Nanobody variants against an archaeal nucleotidyl transferase

The target is a nucleotidyl transferase from Archaea, possibly one domain of the full protein. The site spans helices and loops, with hydrophobic side chains bordered by charged ones.

Target sequence: MKAIILAGGRGKRLKPVTDYVPKPLVPIKNIPIIEWQIRYLKKFGIKEVIICTGYKTEMIENHLNMKDIGIKIKFSIEKTPLGTGGAIKKAGKMINEKSFFVLNGDTITNIDLKKLQKKKNAIAAIELRTKYGILETDDDKILNFREKKEISDTWMNAGIYHLEKTVLKELPDKGDIEKTVFPKYAKKGTLNTVKFKNTKWYSVDSFKDMEECALEIEKIIK

Starting nanobody sequence: QLQLQESGPGLVKPSETLSLTCTVSGGSSSSRLRFVGWIRQPPGKGLEWIGHIISTDFIIYNPSLENRVTISVDTSKNQFSLKLSSVTAADTAVYYCARADKSEGGFDHRGQGTLVTVSS

Folding the sequences together gives this model.
């Protein structure tokens, strides 16, 4: 089983850091984000990881080639931004298996890939999270005020996919999978999900996200 | 209002350790030393990030410098420091302490900067 990590983004909310260091190499608890993701994939028996790179590709390659991480690493280098669909299509040329995983480059999680693997063309889903306080109201009266909480029975895309190889032929050369293949498959009833509760999940986009993730990351990924 | 001020020697000999302190005043005492860090500007070049304090126990470094750089925190004095070992002429620069915006990135505060020259 192989996995693709989508690591080509600029990381603008981590400036000034990301003006000099690509986001995959920004460390949390002295370990780069990309290395945490590779440790996670290795825990679930992934044998080979294909890393989609664009911004500061050479730094990422040099860093990972100088380390013995104990997993086979290949790079899919994008000279221009291809979008998530284009990136997966290009990296997919290195995949001979019938299915594979895709992981967004900013996601730190303990989602169980073995459960996700049981469904074809599946998106991992978690309960929707909010950055803002949640208000329960009756007319103009606030009945309950809750900070930053999961919203029950509303499901969001966790940025982890189990895809059949046949998806690659339907992806655009440039464009996002979320705007092309996923809506198309959903309309046909051929896009599945696996729902996860009581899991840890972080999208690391800002210094605040890094701080929150750091509190738990060693417990999330052992 | 948050203020940052660099201090330390302006001249350092090659192979020695460059040592600077940033004193932080104003703002909330609980957040003064979060998201602050060091950047530098070599003559005729752009800004280079050195490292940042995310929280007291969590400091990140530029990978190209991490083997030579240490950032330390002194919460009792509202100070944080930079030590850069084994300096060469290439480390001559204006050094700034600065604070990053925790949500959007970029700097929301920067010190005046201090020139450090590495010379025999």
């Amino acid at each position: 089983m192989k996995a693709i990590i989508l690591a080509g983004g600029r990381g603008k909310r981590l400036k000034p850091v990301t003006d000099y260091v690509p986001k995959p190499l920004v460390p949390i608890k002295n370990i780069p984000i990309i290395e945490w993701q590779i440790r996670y994939l290795k825990k679930f028996g992934i044998k080979e990881v294909i890393i989609c790179t664009g911004y500061k590709t050479e730094m990422i390659e040099n860093h990972l080639n100088m380390k013995d991480i104990g997993i086979k690493i290949k790079f899919s280098i994008e000279k221009t931004p291809l979008g998530t669909g284009g990136a997966i299509k290009k990296a997919g040329k290195m995949i001979n298996e019938k299915s594979f995983f895709v992981l967004n480059g900013d996601t730190i999680t303990n989602i169980d890939l073995k459960k996700l693997q049981k469904k074809k063309n599946a998106i991992a889903a978690i309960e929707l999270r909010t950055k803002y306080g949640i208000l329960e109201t009756d007319d103009d009266k606030i009945l309950n005020f809750r900070e930053k909480k999961e919203i029950s029975d509303t499901w969001m895309n966790a940025g982890i996919y189990h895809l059949e190889k046949t998806v690659l032929k339907e992806l655009p050369d440039k464009g996002d999978i979320e705007k092309t293949v996923f809506p198309k498959y959903a309309k046909k009833g051929t896009l599945n999900t696996v729902k996860f509760k009581n899991t840890k999940w972080y999208s690391v986009d800002s210094f605040k996200d890094m701080e929150e993730c750091a509190l738990e990351i060693e417990k999330i990924i052992k | 209002q948050l203020q940052l001020q660099e201090s330390g020697p302006g001249l350092v000999k090659p192979s020695e350790t460059l040592s600077l302190t940033c004193t932080v005043s104003g703002g909330s005492s609980s957040s003064r030393l979060r998201f602050v860090g060091w950047i530098r500007q070599p003559p005729g070049k752009g800004l280079e990030w050195i490292g940042h304090i995310i929280s007291t126990d969590f400091i990140i470094y530029n990978p190209s410098l991490e083997n030579r750089v240490t950032i330390s925190v002194d919460t009792s004095k509202n100070q944080f420091s930079l030590k850069l070992s084994s300096v060469t002429a290439a480390d001559t620069a204006v050094y700034y302490c600065a604070r990053a915006d925790k949500s959007e990135g970029g700097f929301d505060h920067r010190g005046q900067g201090t020139l450090v020259t590495v010379s025999s």

Numbering is sequential along each chain, with no antibody scheme. All structures and binding effects here come from computation rather than experiment.

At the start, binder F35, I54 and A100 lie against target F207, while binder W49 covers target V17, Y20 and V21. Each design mutates the best sequence so far, called the working design.

Following G105→P in CDR3, the binder is predicted to bind much more tightly. Glycine's backbone hydrogen bond to target R13 goes, and proline only grazes target K15 and D19. The pose shifts, bringing framework I39 and P63 against target Y20 and P32, which may explain the gain. The mutation is carried forward.

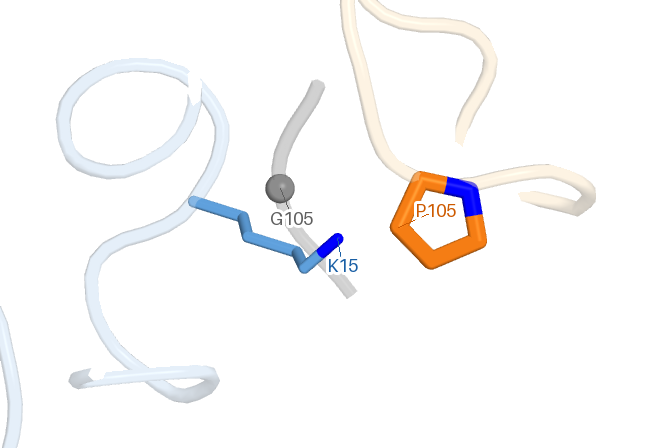
G105→P near target K15, with the old binder laid onto the new pose, the old side chain gray, the new orange and the target blue. Only one of the repeated predictions is pictured each time, with dashes for its possible hydrogen bonds; the text goes by what most predictions agree on, which may be fewer bonds.

Versus the working design, the A100→I variant in CDR3 is expected to be a much weaker binder. Alanine rests against target P16, whereas the variant has no reliable placement. A branched side chain may fit poorly in this arrangement. A100 stays.

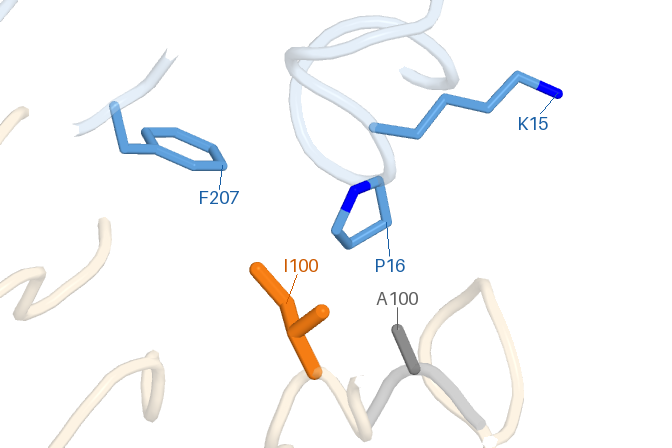
A100→I with target K15, P16 and F207.

Combining I60→L in CDR2 with A100→I and S103→E in CDR3 sharply reduces predicted engagement. Binder I60 touches target V17 and M210 beforehand, and the new contacts are uncertain. A100→I alone could account for the loss, so this rejected design says little about the other two.

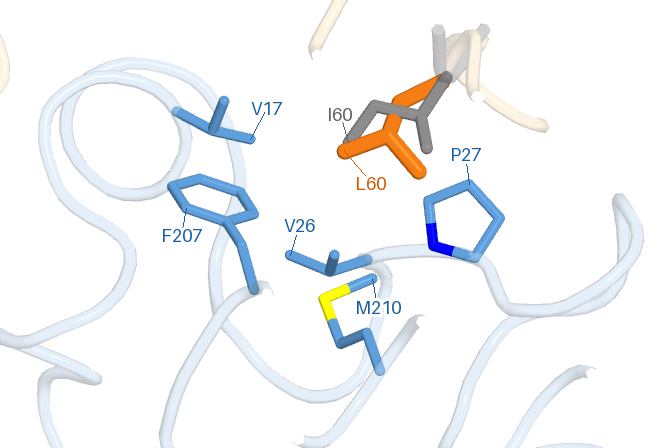
I60→L with target V17, P27, F207 and M210.

After I60→G, plus G106→K and F107→V in CDR3, modelled binding is far weaker, with no dependable pose. The mutations remove I60's side chain and the F107 ring that meets target P16 and Y20, and replace a glycine whose backbone hydrogen-bonds to target D19. Any could matter, and none is kept.

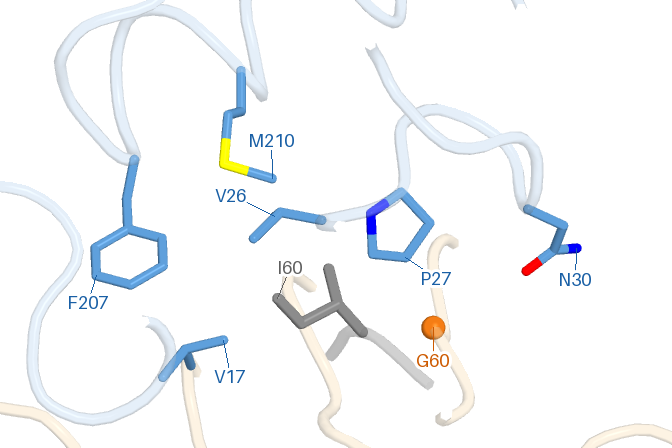
I60→G with target V17, P27, F207 and M210.

The variant with T56→V and F58→N in CDR2, plus G106→E, is predicted to be much weaker and is dropped. Binder T56 has no stable contact to lose, but F58 lies across target F207, M210 and E211. The variant cannot be placed reliably, and the three effects are not separated.

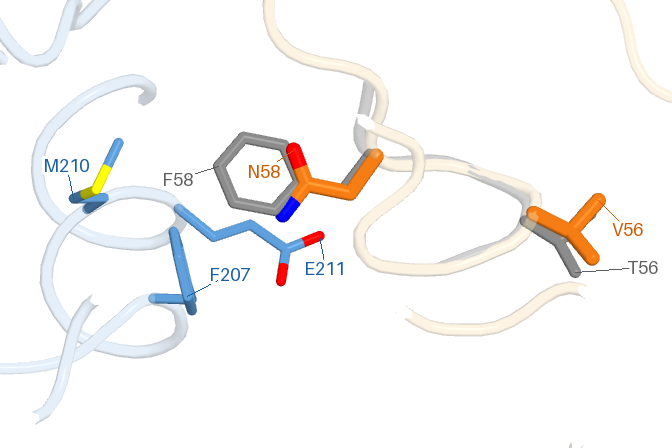
F58→N and T56→V laid onto the earlier pose, with target F207, M210 and E211.

S103→E alone leaves computed engagement about level with the working design. Neither serine nor glutamate holds a contact with the target, which probably explains why the added charge is tolerated. It is not adopted here.

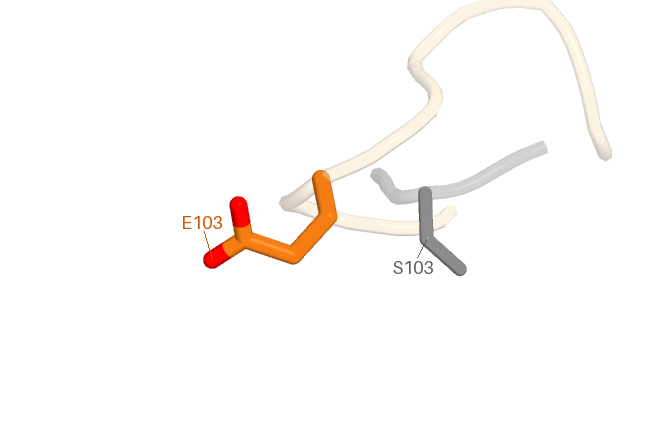
S103→E, with no target residue near enough to draw.

Following A100→K, G106→L and F107→M, the binder is expected to bind about as tightly as before. Lysine keeps the contact with target P16, so length alone seems no obstacle at position 100. Binder positions 106 and 107 lose their contacts, perhaps offset as binder H52 meets target Y20 and binder D108 hydrogen-bonds to it. The working design stands.

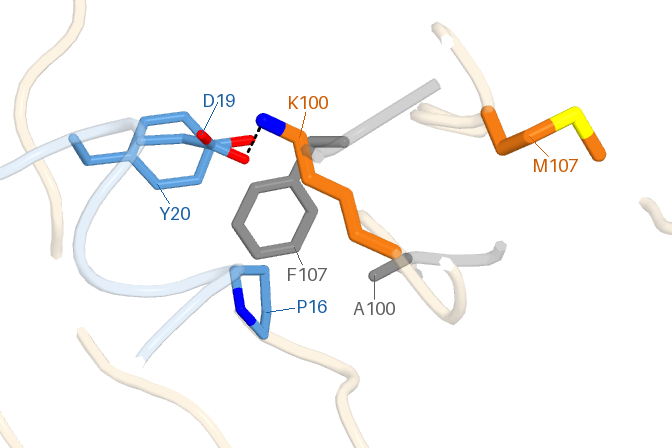
A100→K and F107→M with target P16, D19 and Y20.

F58→N by itself gives a much weaker predicted binder and is rejected. A small polar amide replaces the ring against target F207, M210 and E211, and no convincing pose remains. This patch appears to need broad nonpolar cover.

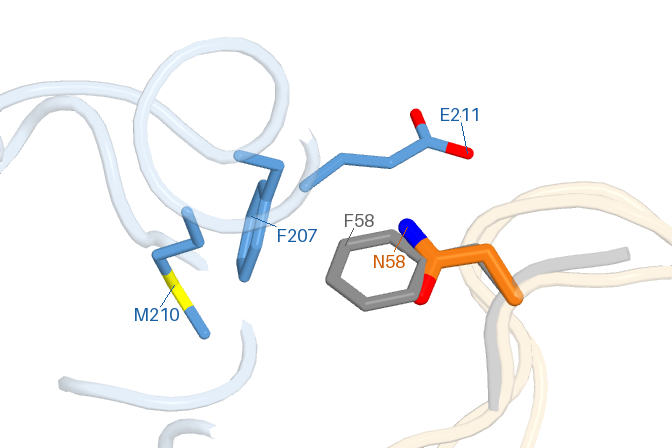
F58→N laid onto the earlier pose, with target F207, M210 and E211.

The computed effect of F58→T is a large drop in engagement. The binder's placement becomes uncertain, and threonine is probably too short to span the patch that phenylalanine covers. F58 stays.

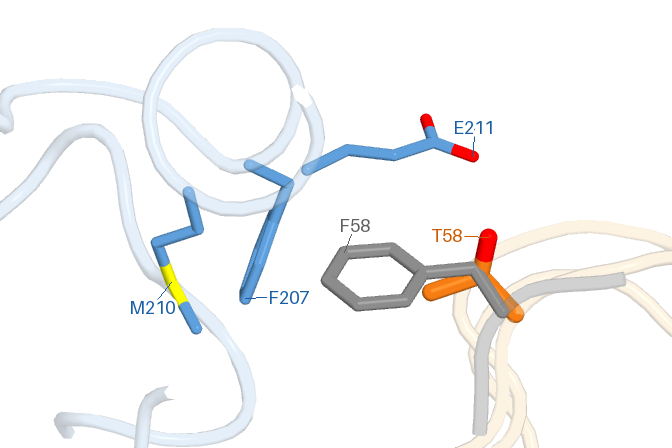
F58→T laid onto the earlier pose, with target F207, M210 and E211.

With F35→N in CDR1, P105→S and F107→V, the binder is predicted to bind less tightly. Binder position 35 keeps target P16 but loses F207, while S105 and V107 make no lasting contact. Removing two aromatic rings plausibly costs hydrophobic burial, though no mutation is isolated. The set is discarded.

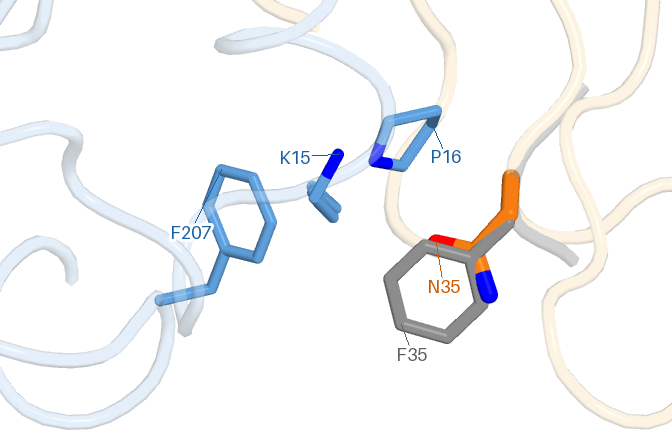
F35→N with target K15, P16 and F207.

Versus the working design, F58→R is modelled as much weaker and is dropped. Arginine could in principle pair with target E211, but no trustworthy pose emerges. Its charge may suit the neighbouring target F207 and M210 poorly.

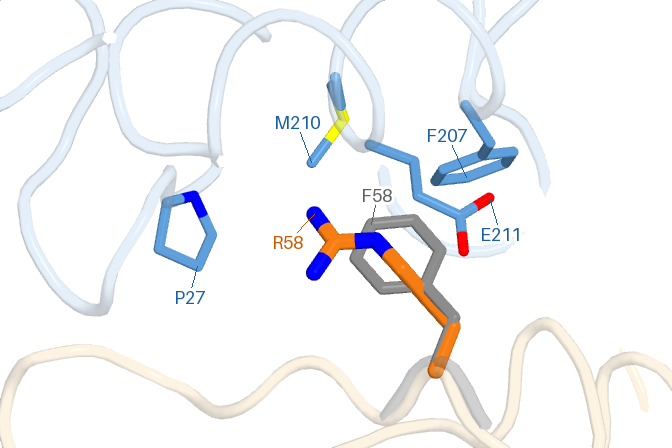
F58→R laid onto the earlier pose, with target P27, F207, M210 and E211.

F58→L greatly reduces predicted engagement. Leucine still reaches target F207 but loses M210 and E211, suggesting that hydrophobicity is not enough without the ring's size and flat shape. Phenylalanine is retained.

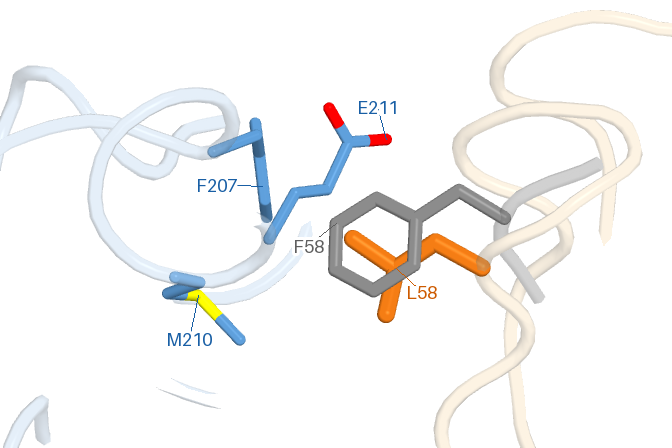
F58→L with target F207, M210 and E211.

Following I54→L in CDR2, A100→V and G106→E, the binder is expected to bind far less tightly. The original residues meet target F207, P16 and D19 respectively, while the variant has no settled pose. Valine branches like isoleucine and may fit as awkwardly here, but the cause is unresolved. None is kept.

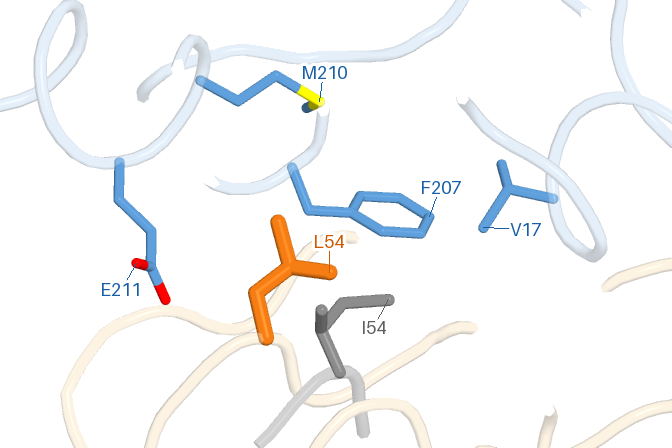
I54→L with target V17, F207, M210 and E211.

The variant combining I60→L, S103→E and P105→G is predicted to be a much stronger binder, and becomes the working design. Binder position 60 keeps target M210 and trades V17 for P27 and F207. The restored G105 forms a backbone hydrogen bond with target K15, and binder E103 just brushes target F207.

Elsewhere, binder E104 settles against target S206 and F207 and hydrogen-bonds to the latter's backbone, while binder F107 leaves target Y20. Leucine's shape and glycine's flexibility may work together, but no single mutation can take the credit.

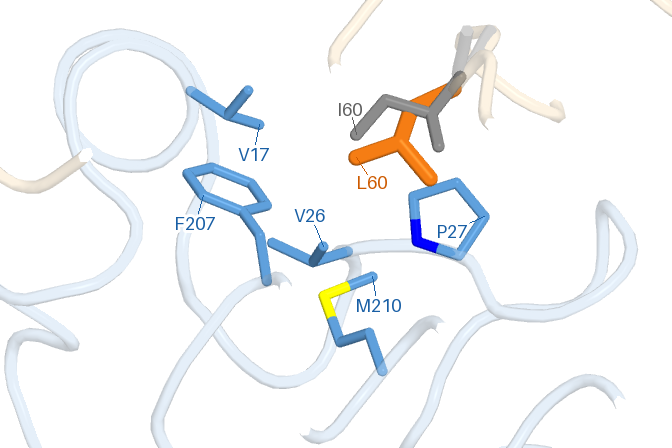
I60→L among target V17, V26, P27, F207 and M210.

Y61→W in CDR2, with G106→E and D108→I in CDR3, strongly reduces computed engagement. Tryptophan gains a hydrogen bond to target N30, and glutamate a salt bridge to target K15. However, binder position 108 loses target P16 and its hydrogen bond to Y20, and binder E104 leaves target S206 and F207. These losses seem to outweigh the gains, and the set is rejected.

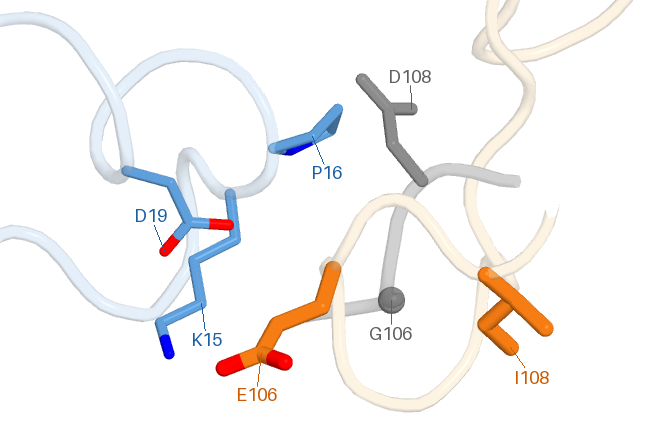
G106→E and D108→I with target K15, P16 and D19, the old binder laid onto the new pose.

After S29→I in CDR1, A100→I and F107→Y, predicted binding is about as tight as the working design's. Binder position 29 still has no stable contact, position 100 moves from target P16 to F207, and tyrosine takes up P16. The pose shifts, which may be why isoleucine now fits. Binder R34 gains a salt bridge to target E211 and binder F35 reaches target K208 and E211, but framework I39 and W49 give up contacts. The working design is unchanged.

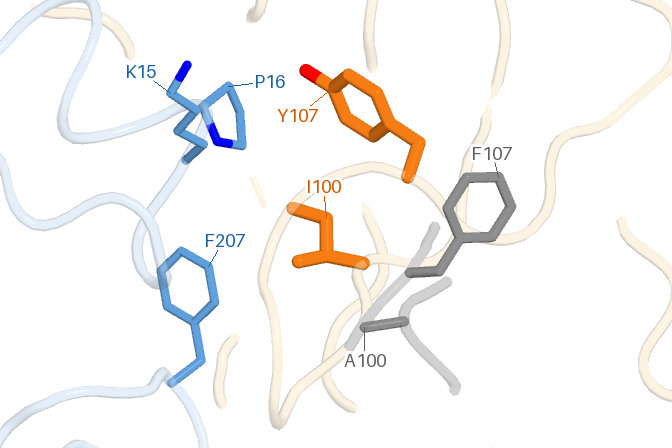
A100→I and F107→Y with target K15, P16 and F207, the old binder laid onto the new pose.

Versus the working design, F58→V is expected to be much weaker and is not kept. Valine loses the ring's contacts and only skims target A214, probably for lack of reach. In the shifted pose, binder R34 pairs with target E211, but binder H52 leaves target P16 and V17.

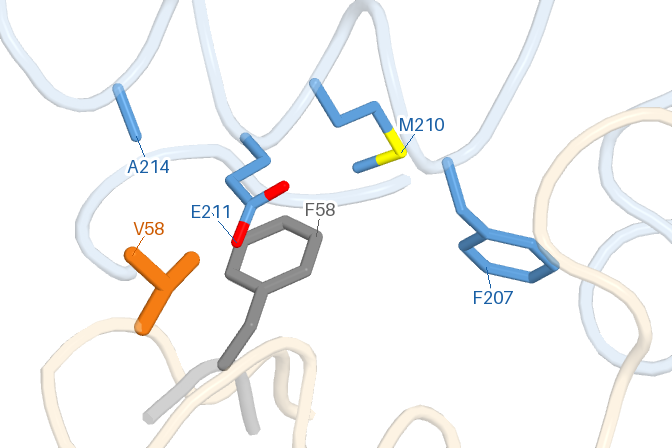
F58→V with target F207, M210, E211 and A214.

The best design overall comes from I60→L, S103→E and P105→G. With glycine restored, it differs from the start only at positions 60 and 103, and is predicted to bind much more tightly, through a confidently modelled interface.

Final sequence: QLQLQESGPGLVKPSETLSLTCTVSGGSSSSRLRFVGWIRQPPGKGLEWIGHIISTDFILYNPSLENRVTISVDTSKNQFSLKLSSVTAADTAVYYCARADKEEGGFDHRGQGTLVTVSS

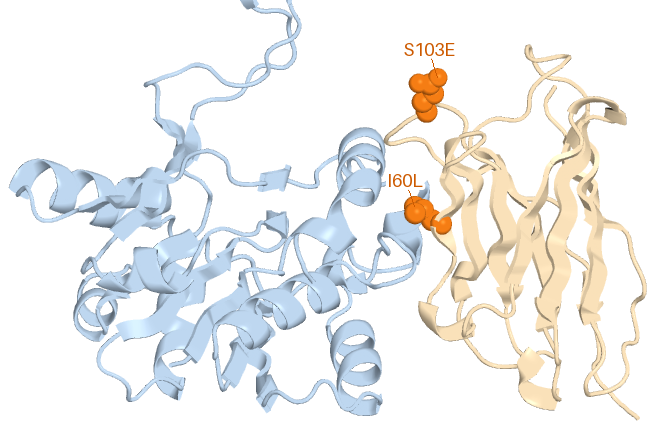
The final complex, target pale blue and binder pale orange, with side chains that differ from the start as orange spheres.

The predictions favor broad hydrophobic cover over target F207 and M210. The clearest requirement is phenylalanine at binder position 58, where asparagine, threonine, arginine, leucine and valine all fare much worse. Binder F35, I54 and L60 complete that cover, though none was varied alone. Framework I39, L47 and W49 supply nonpolar surface around target Y20, and binder H52 meets target P16 and V17.

In CDR3, the favored arrangement has E104 pairing with target R13 and bonding to the F207 backbone, G105 bonding to the backbone of target K15, and D108 bonding to target Y20. Alanine is the safe choice at binder position 100, where isoleucine is tolerated only alongside other mutations and a shifted pose. The predictions argue against removing the ring at position 58, and against adding polar contacts at the expense of those CDR3 already makes.